Engineer: The target is a lipocalin family protein from Fluviicola, possibly just one domain of it: MKFGFLALLVLITCSCKTKESTPYSSLQNTTWSWVSTTQDSTFYEDTASSSNSQVLTFIDYKNLEWKRNDSVFYTGLFVYHSKVSVLTGTHELIMDLTGIPDGYIIDRLVDTLWLREDIASGSKTYRYLKTN

The starting antibody Fv, numbered sequentially along each chain (H: heavy, L: light, target residues unprefixed), is: VH: DVQLQESGPSLVKPSQTLSLTCSVTGDSITKGEWSWIRKFPGNRLEYMGYVYYDGDTNYNPSLKSRISITRDTSKNQYYLDLNSVTTEDTATYYCANLLRDYWGQGTLVTVSA VL: DIVLTQSPATLSVTPGNSVSLSCRASQSVGEELHWYQQKSHESPRLLIKFTSILLSGIPSRFSGSGSGTDFTLSINSVETEDFGMYFCQQTGSSPVTFGGGTKLEIK

This is the structural model for those sequences.
Amino acid sequence: MKFGFLALLVLITCSCKTKESTPYSSLQNTTWSWVSTTQDSTFYEDTASSSNSQVLTFIDYKNLEWKRNDSVFYTGLFVYHSKVSVLTGTHELIMDLTGIPDGYIIDRLVDTLWLREDIASGSKTYRYLKTN
Amino acid sequence: DVQLQESGPSLVKPSQTLSLTCSVTGDSITKGEWSWIRKFPGNRLEYMGYVYYDGDTNYNPSLKSRISITRDTSKNQYYLDLNSVTTEDTATYYCANLLRDYWGQGTLVTVSA
Amino acid sequence: DIVLTQSPATLSVTPGNSVSLSCRASQSVGEELHWYQQKSHESPRLLIKFTSILLSGIPSRFSGSGSGTDFTLSINSVETEDFGMYFCQQTGSSPVTFGGGTKLEIK
């Protein structure tokens, strides 16, 4: 009932509108200010400043906008899946973006959001704080 | 294998500061958020706060005037200071990384005169 | 603060029977609702995150459902190792809060 029409129509197929994606809506209509990015097994760190900023906006249930220094550098569709992560070896909530081959593990604790690239080696972690 | 271990006094007098240490092995405290959780008699759990990977903190507003969470990255330890305790602060205190489901064994701290 | 009300406070069950544990939030938390088990003399253990995502290594007899304000943890065919405390936790709104717990005990 809560996923009314969803339930049975798209059960087996791919990522169409009525697809079998995990029911997850907690990020829609939220905006996130980037804090830093680090990379596993390296000393890489990129950190936000007054001249180096990013904003991630989950516009609605499927549309995402990613700005860097007030310019849009990514706009696309997102969908969530529950699956075993190649990075962690356990079930994770994973976000897939149109045009991006690897997903992002969603780690959220209240006003913090981490997106971890779901790849076996050299995974980057993007860290955000909620702005609204 | 990641392990968290709480240490500190088991008995604290009212009006004093409760100070605990969490020692972390198997992972760096510069990765992730590191929390303090307490369990009161009667099994009520309370989230106290966390320290970010960069040292910034987020505290439960109910504790905001009394709590301090700090860290020492060279020792891979983080700390809880809870000021001006009362008998109502008697609880089992856990250090935890909630995102990774890492927990210490817990340490009972009793506040009594 | 978002109050999570768990019911019942105590649930007595004969092993082999199925049970459902309720968690109700005072306002919507979306899917940011997680379930923990705590057995006597142990630390809490995450069973289910984001309402319905069962962690690897957790038996498939556990499942979670709900959204918004009403959530359920189900245990199909309870086994003796399942007895203990169960807590729900929300991470959708500051501060993080836990439910009061449900004690699952042998009948």

Analyst: Every structure and every effect on binding here is a computational prediction, not a measurement.

Engineer: What happens with H:G32L and L:E32D?

Analyst: The pair is predicted to strengthen binding and becomes the running best. In CDR-H1, leucine packs against W114, which glycine only grazes, and H:L99 also gains contact with that ring. In CDR-L1, the shorter aspartate packs less but keeps the salt bridge to R108 and hydrogen bonds to Y24 and S26. L:E31 loses some bonding to S26. Better burial of W114 may help, though neither substitution is isolated.

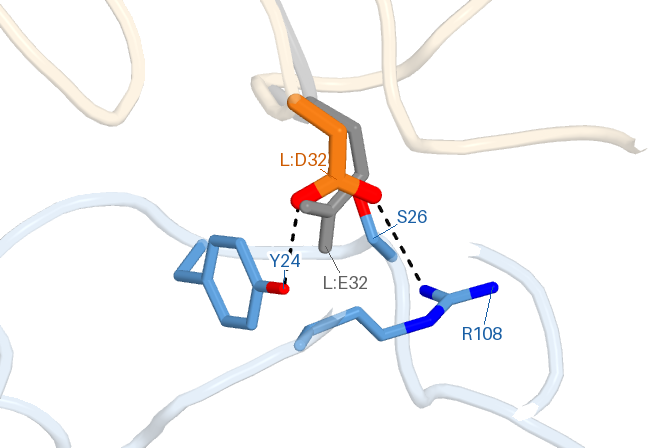
L:E32D beside Y24, S26 and R108, with the old side chain gray, the new one orange and target residues blue. These views use one predicted model apiece and draw its polar contacts as dashes; only those that persist from model to model count as bonds in the text.

Engineer: And H:L32G, H:Y53N and L:E31D together?

Analyst: Predicted affinity is lower, so the running best stands. Glycine gives up W114, and asparagine in CDR-H2 loses the tyrosine's packing on R127, only brushing T38. L:D31 keeps the glutamate's contacts with Y24, S25 and S26. Lost packing is a possible cause, but the three effects cannot be separated.

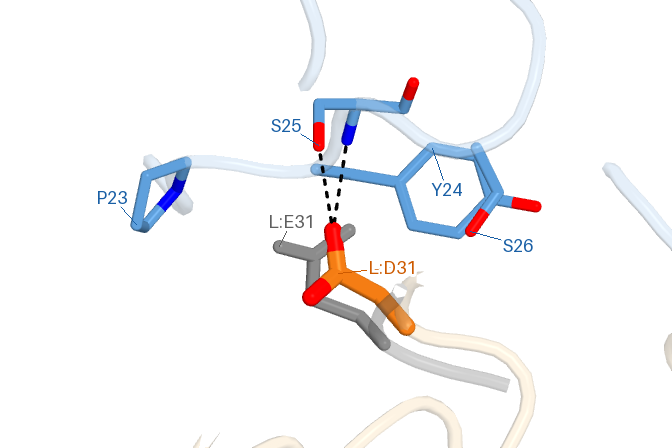
L:E31D with the target's P23, Y24, S25 and S26.

Engineer: What does H:R100A do?

Analyst: It brings a large predicted loss and is dropped. This CDR-H3 arginine forms a salt bridge with D107 while lying near the like-charged R116. With alanine, no reliable complex emerges, suggesting that the arginine's charge or reach outweighs any repulsion.

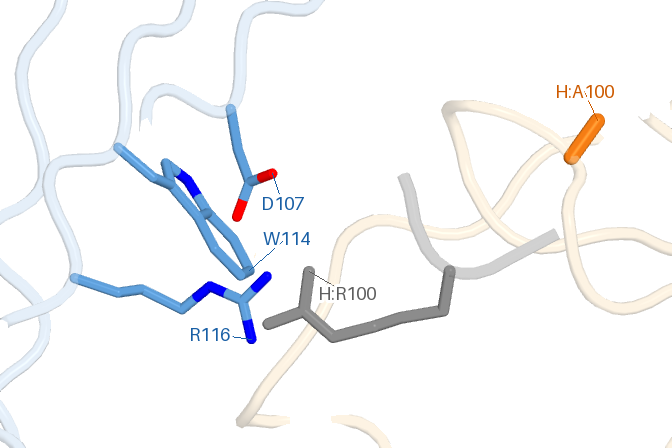
H:R100A laid onto the earlier design's pose, near D107, W114 and R116.

Engineer: How about H:L98F, L:F50L and L:I53N?

Analyst: That is a much poorer predicted binder, and we keep the running best. H:F98 gains packing on L109, but its neighbor H:L99 loses D107 and W114. In CDR-L2, leucine still meets Y24 and L93, while asparagine hydrogen-bonds to S82 and gives up isoleucine's contacts with H91 and L93. A polar group may be a poor exchange for that nonpolar cover.

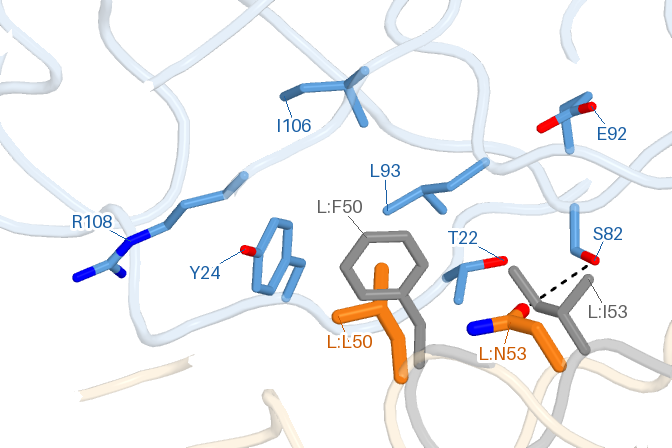
L:I53N and L:F50L among target residues including Y24, S82 and L93.

Engineer: Where do H:K31Y, L:E31I and L:S93F take us?

Analyst: They are predicted to weaken binding sharply and are set aside. H:Y31 only skims W114, as lysine does. L:F93 in CDR-L3 reaches S26, and L:I31 packs on Y24 and L93 but loses glutamate's hydrogen bonds to S25 and S26. L:S56 also loses its bonds to T90. The added packing apparently cannot replace these polar links.

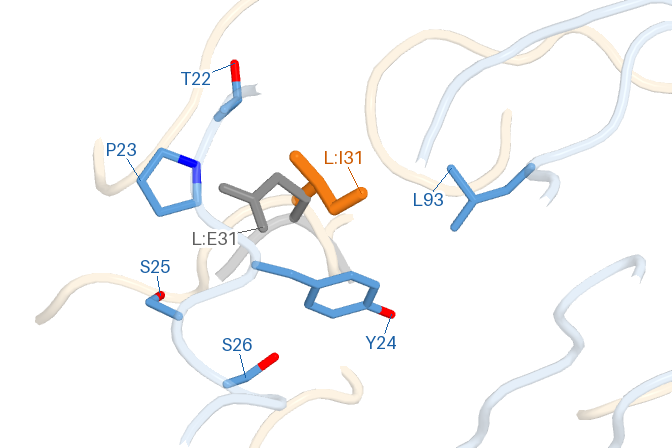
L:E31I with Y24, S25, S26 and L93.

Engineer: What is the call on H:Y53N, L:D32E and L:V96I?

Analyst: Predicted affinity falls steeply, so none is kept. The step alters the residue against R127, lengthens the acid facing R108, and enlarges a CDR-L3 side chain near L109 and V110. The complex is too uncertain for contacts to explain the loss.

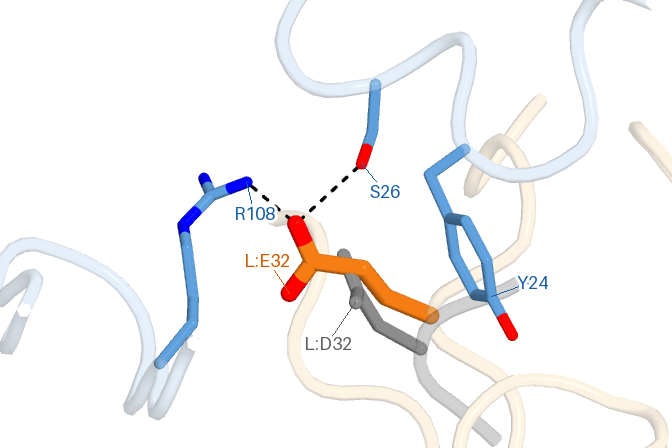
L:D32E near Y24, S26 and R108.

Engineer: And H:Y53N by itself?

Analyst: It is a predicted gain and gives the new running best. Asparagine makes no lasting target contact, but H:Y52 takes over packing on R127, and H:Y50 gains a hydrogen bond to T112. Removing the ring may let its neighbors settle. The earlier losses that include H:Y53N therefore probably arise from the accompanying substitutions or their combination.

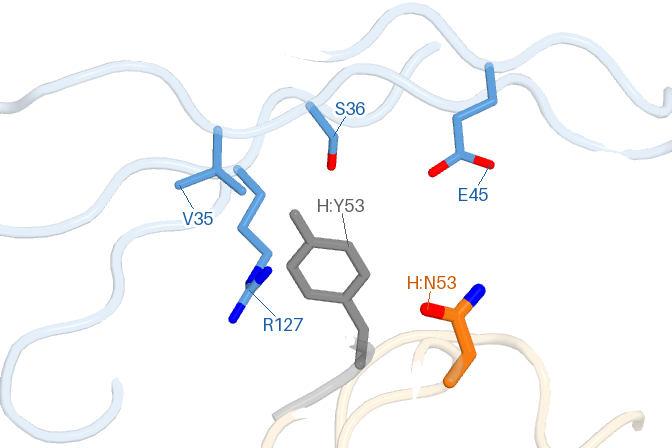
H:Y53N with V35, S36, E45 and R127.

Engineer: The next step combines H:L32G, L:E31N and L:D32E.

Analyst: That makes a far poorer predicted binder and is discarded. Glycine loses the packing on W114, and L:N31 lacks the hydrogen bonds to S25 and S26. L:E32 retains the R108 salt bridge but lets go of Y24. New heavy-chain bonds to D111 and T112 seem unable to offset loosening at both sites.

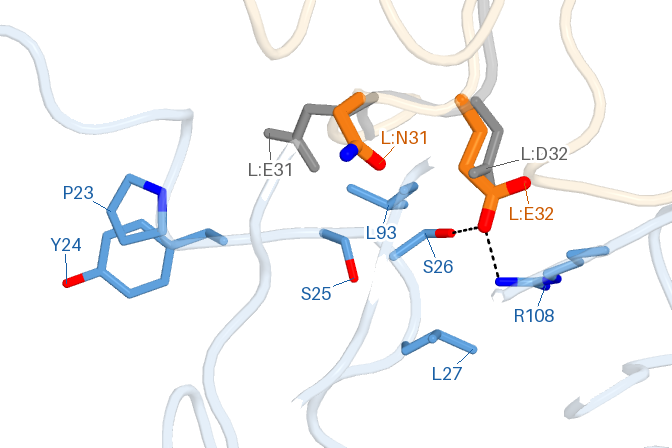
L:E31N and L:D32E around Y24, S25, S26 and R108.

Engineer: What about L:D32V alone?

Analyst: The predicted loss is large, and aspartate stays. Valine can neither hydrogen-bond to Y24 and S26 nor pair with R108, and it hardly reaches the target. L:V96 also slips off L109. Although L:K49 gains a salt bridge to D107, the result points to the carboxylate as an anchor.

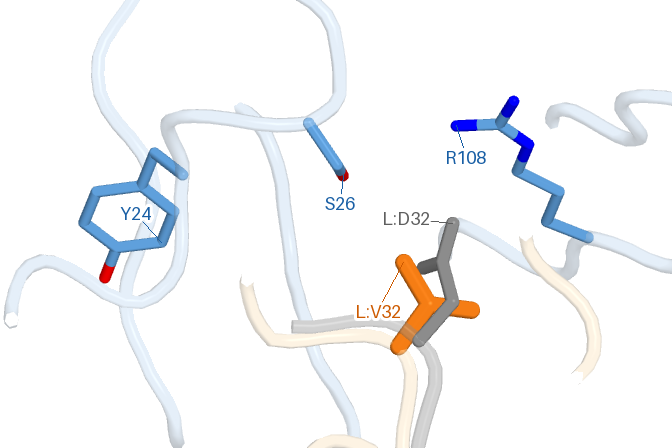
L:D32V facing Y24, S26 and R108.

Engineer: How do H:Y52P, H:D54N and L:V96I fare?

Analyst: Predicted affinity is higher, and all three enter the running best. Proline gives up tyrosine's packing on W114 and R127, but H:N54 makes a hydrogen bond to R127 through its backbone. L:I96 covers L109 and V110 as valine does, and H:L99 picks up L109. Proline may favor a useful CDR-H2 shape, though no single substitution can take the credit.

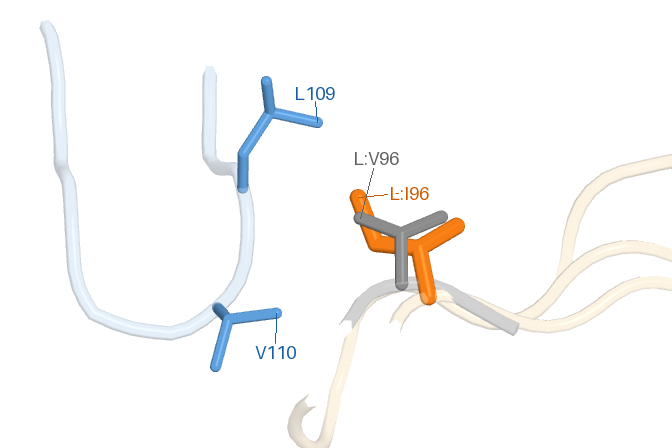
L:V96I against L109 and V110.

Engineer: What does L:E31D do on its own?

Analyst: It is predicted to weaken binding, so glutamate remains. Aspartate keeps Y24 and the S25 hydrogen bonds, and gains a bond from its backbone to S26, but no longer packs on P23. Since the charge is unchanged, glutamate's extra length probably matters.

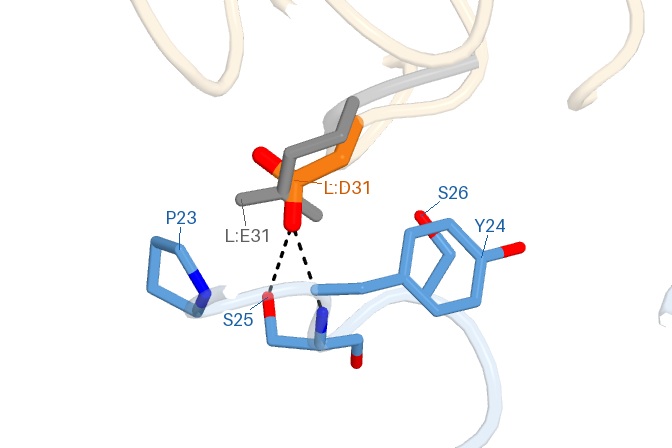
L:E31D alongside P23, Y24, S25 and S26.

Engineer: And L:E31D paired with H:P52A?

Analyst: This is a much poorer predicted binder and is not kept. Aspartate again loses P23, while alanine loses only proline's faint touch on R127. That hardly explains a larger drop than with L:E31D alone, so proline may contribute by constraining the loop.

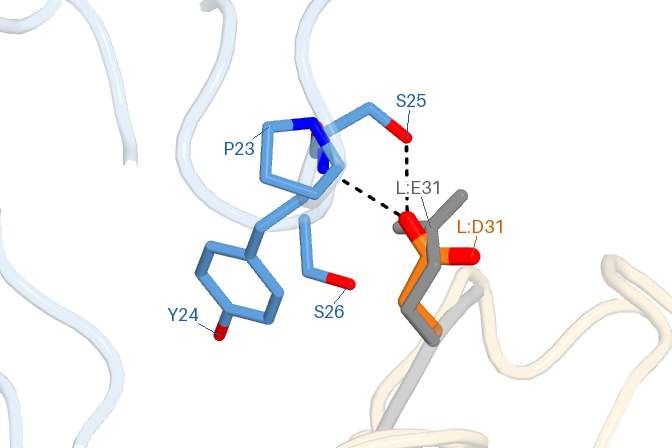
L:E31D next to P23, Y24, S25 and S26.

Engineer: What comes of H:E33I and L:S56Q?

Analyst: Predicted affinity is about the same, and the running best holds. H:I33 keeps L109 and W114 and adds T112. H:N53 gains W114, but H:L32 and H:L99 lose it. In CDR-L2, glutamine keeps the packing and backbone bond at T90 but loses serine's other hydrogen bonds to T90 and H91. Gains and losses may cancel.

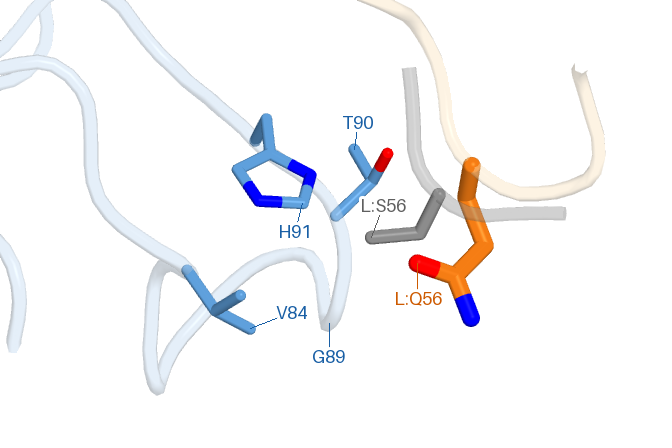
L:S56Q near G89, T90 and H91.

Engineer: Consider H:T30S, H:N54D and L:E31D.

Analyst: They give a large predicted loss and are dropped. H:T30 has no stable target contact to lose, H:N54 is the residue bonded to R127, and L:E31D is already unfavorable alone. With no dependable model of this complex, the further drop remains unexplained.

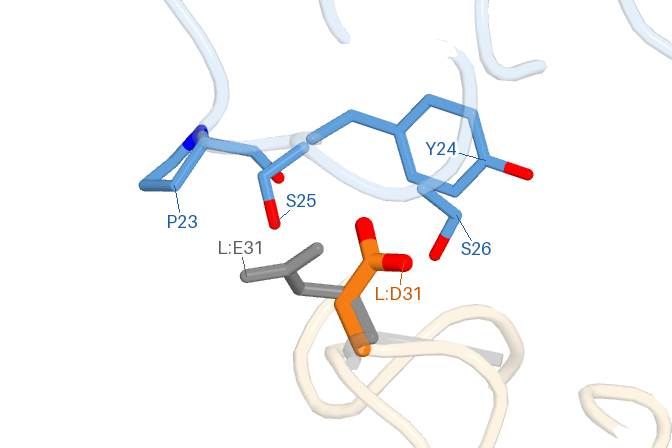
L:E31D laid onto the earlier design's pose, near P23, Y24, S25 and S26.

Engineer: What about H:Y50S, L:D32Y and L:S94T?

Analyst: Predicted affinity is far lower, leaving the running best in place. The step removes the tyrosine bonded to T112 and the acid paired with R108, and alters a serine at the edge of V110. The binding arrangement is uncertain, but losing the acid is a plausible cause, given L:D32V.

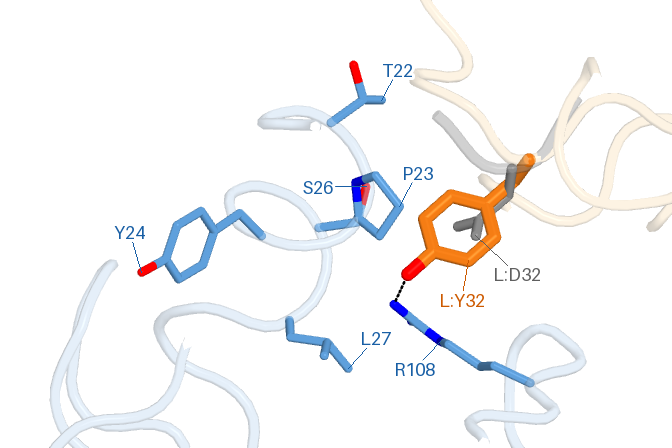
L:D32Y with Y24, S26 and R108.

Engineer: And H:G55L with L:L55Q?

Analyst: Predicted binding is essentially unchanged, so neither is adopted. Heavy position 55 stays clear of the target with either residue, and L:Q55 only grazes T90 and H91. Both look peripheral, although H:L32 loses W114 and L:S56 loses a bond to T90.

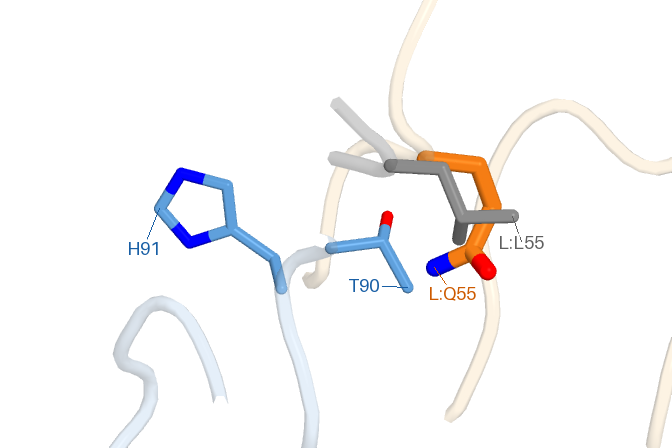
L:L55Q beside T90 and H91.

Engineer: Which design comes out best overall?

Analyst: The one carrying H:G32L, H:Y52P, H:Y53N, H:D54N, L:E32D and L:V96I. It is a far better predicted binder than the start, with a confidently modelled interface. Its sequence is: VH: DVQLQESGPSLVKPSQTLSLTCSVTGDSITKLEWSWIRKFPGNRLEYMGYVPNNGDTNYNPSLKSRISITRDTSKNQYYLDLNSVTTEDTATYYCANLLRDYWGQGTLVTVSA VL: DIVLTQSPATLSVTPGNSVSLSCRASQSVGEDLHWYQQKSHESPRLLIKFTSILLSGIPSRFSGSGSGTDFTLSINSVETEDFGMYFCQQTGSSPITFGGGTKLEIK

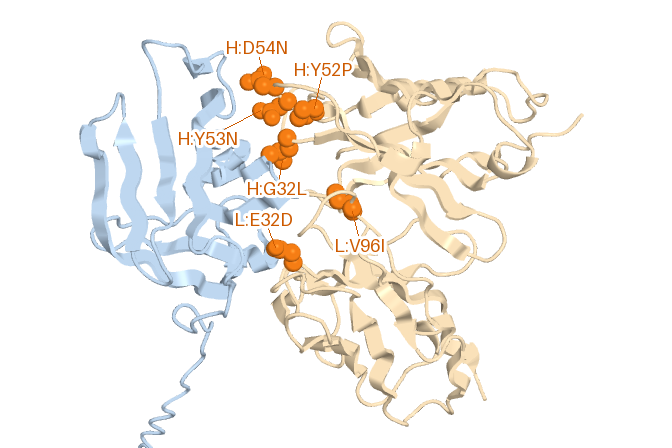
The whole final complex, target pale blue and binder pale orange, with side chains that differ from the start as orange spheres.

Engineer: So what does this target want from a binder?

Analyst: The predictions favor acids in CDR-L1: a long one, L:E31, along P23 to S25, and L:D32 joining Y24, S26 and R108. They also favor keeping H:R100, although its D107 salt bridge is absent from the final model, leaving its exact role uncertain.

Nonpolar side chains suit the hydrophobic patches, with H:L32 and H:L99 on W114, L:I96 on L109 and V110, and L:F50 and L:I53 on L93, though none is tested alone. Near R127, asparagine is preferred to tyrosine at heavy position 53, and the best design flanks it with H:P52 and H:N54, the two asparagines both bonding to R127. Further polar links run from H:Y50 to T112, L:K49 to E92, L:S56 to T90 and H91, and the L:T91 backbone to V110.

The predictions argue against shortening L:E31, removing either CDR-L1 charge, or trimming H:R100 to alanine. Extra packing is a doubtful trade when it costs the hydrogen bonds around the target's Y24 to S26 loop.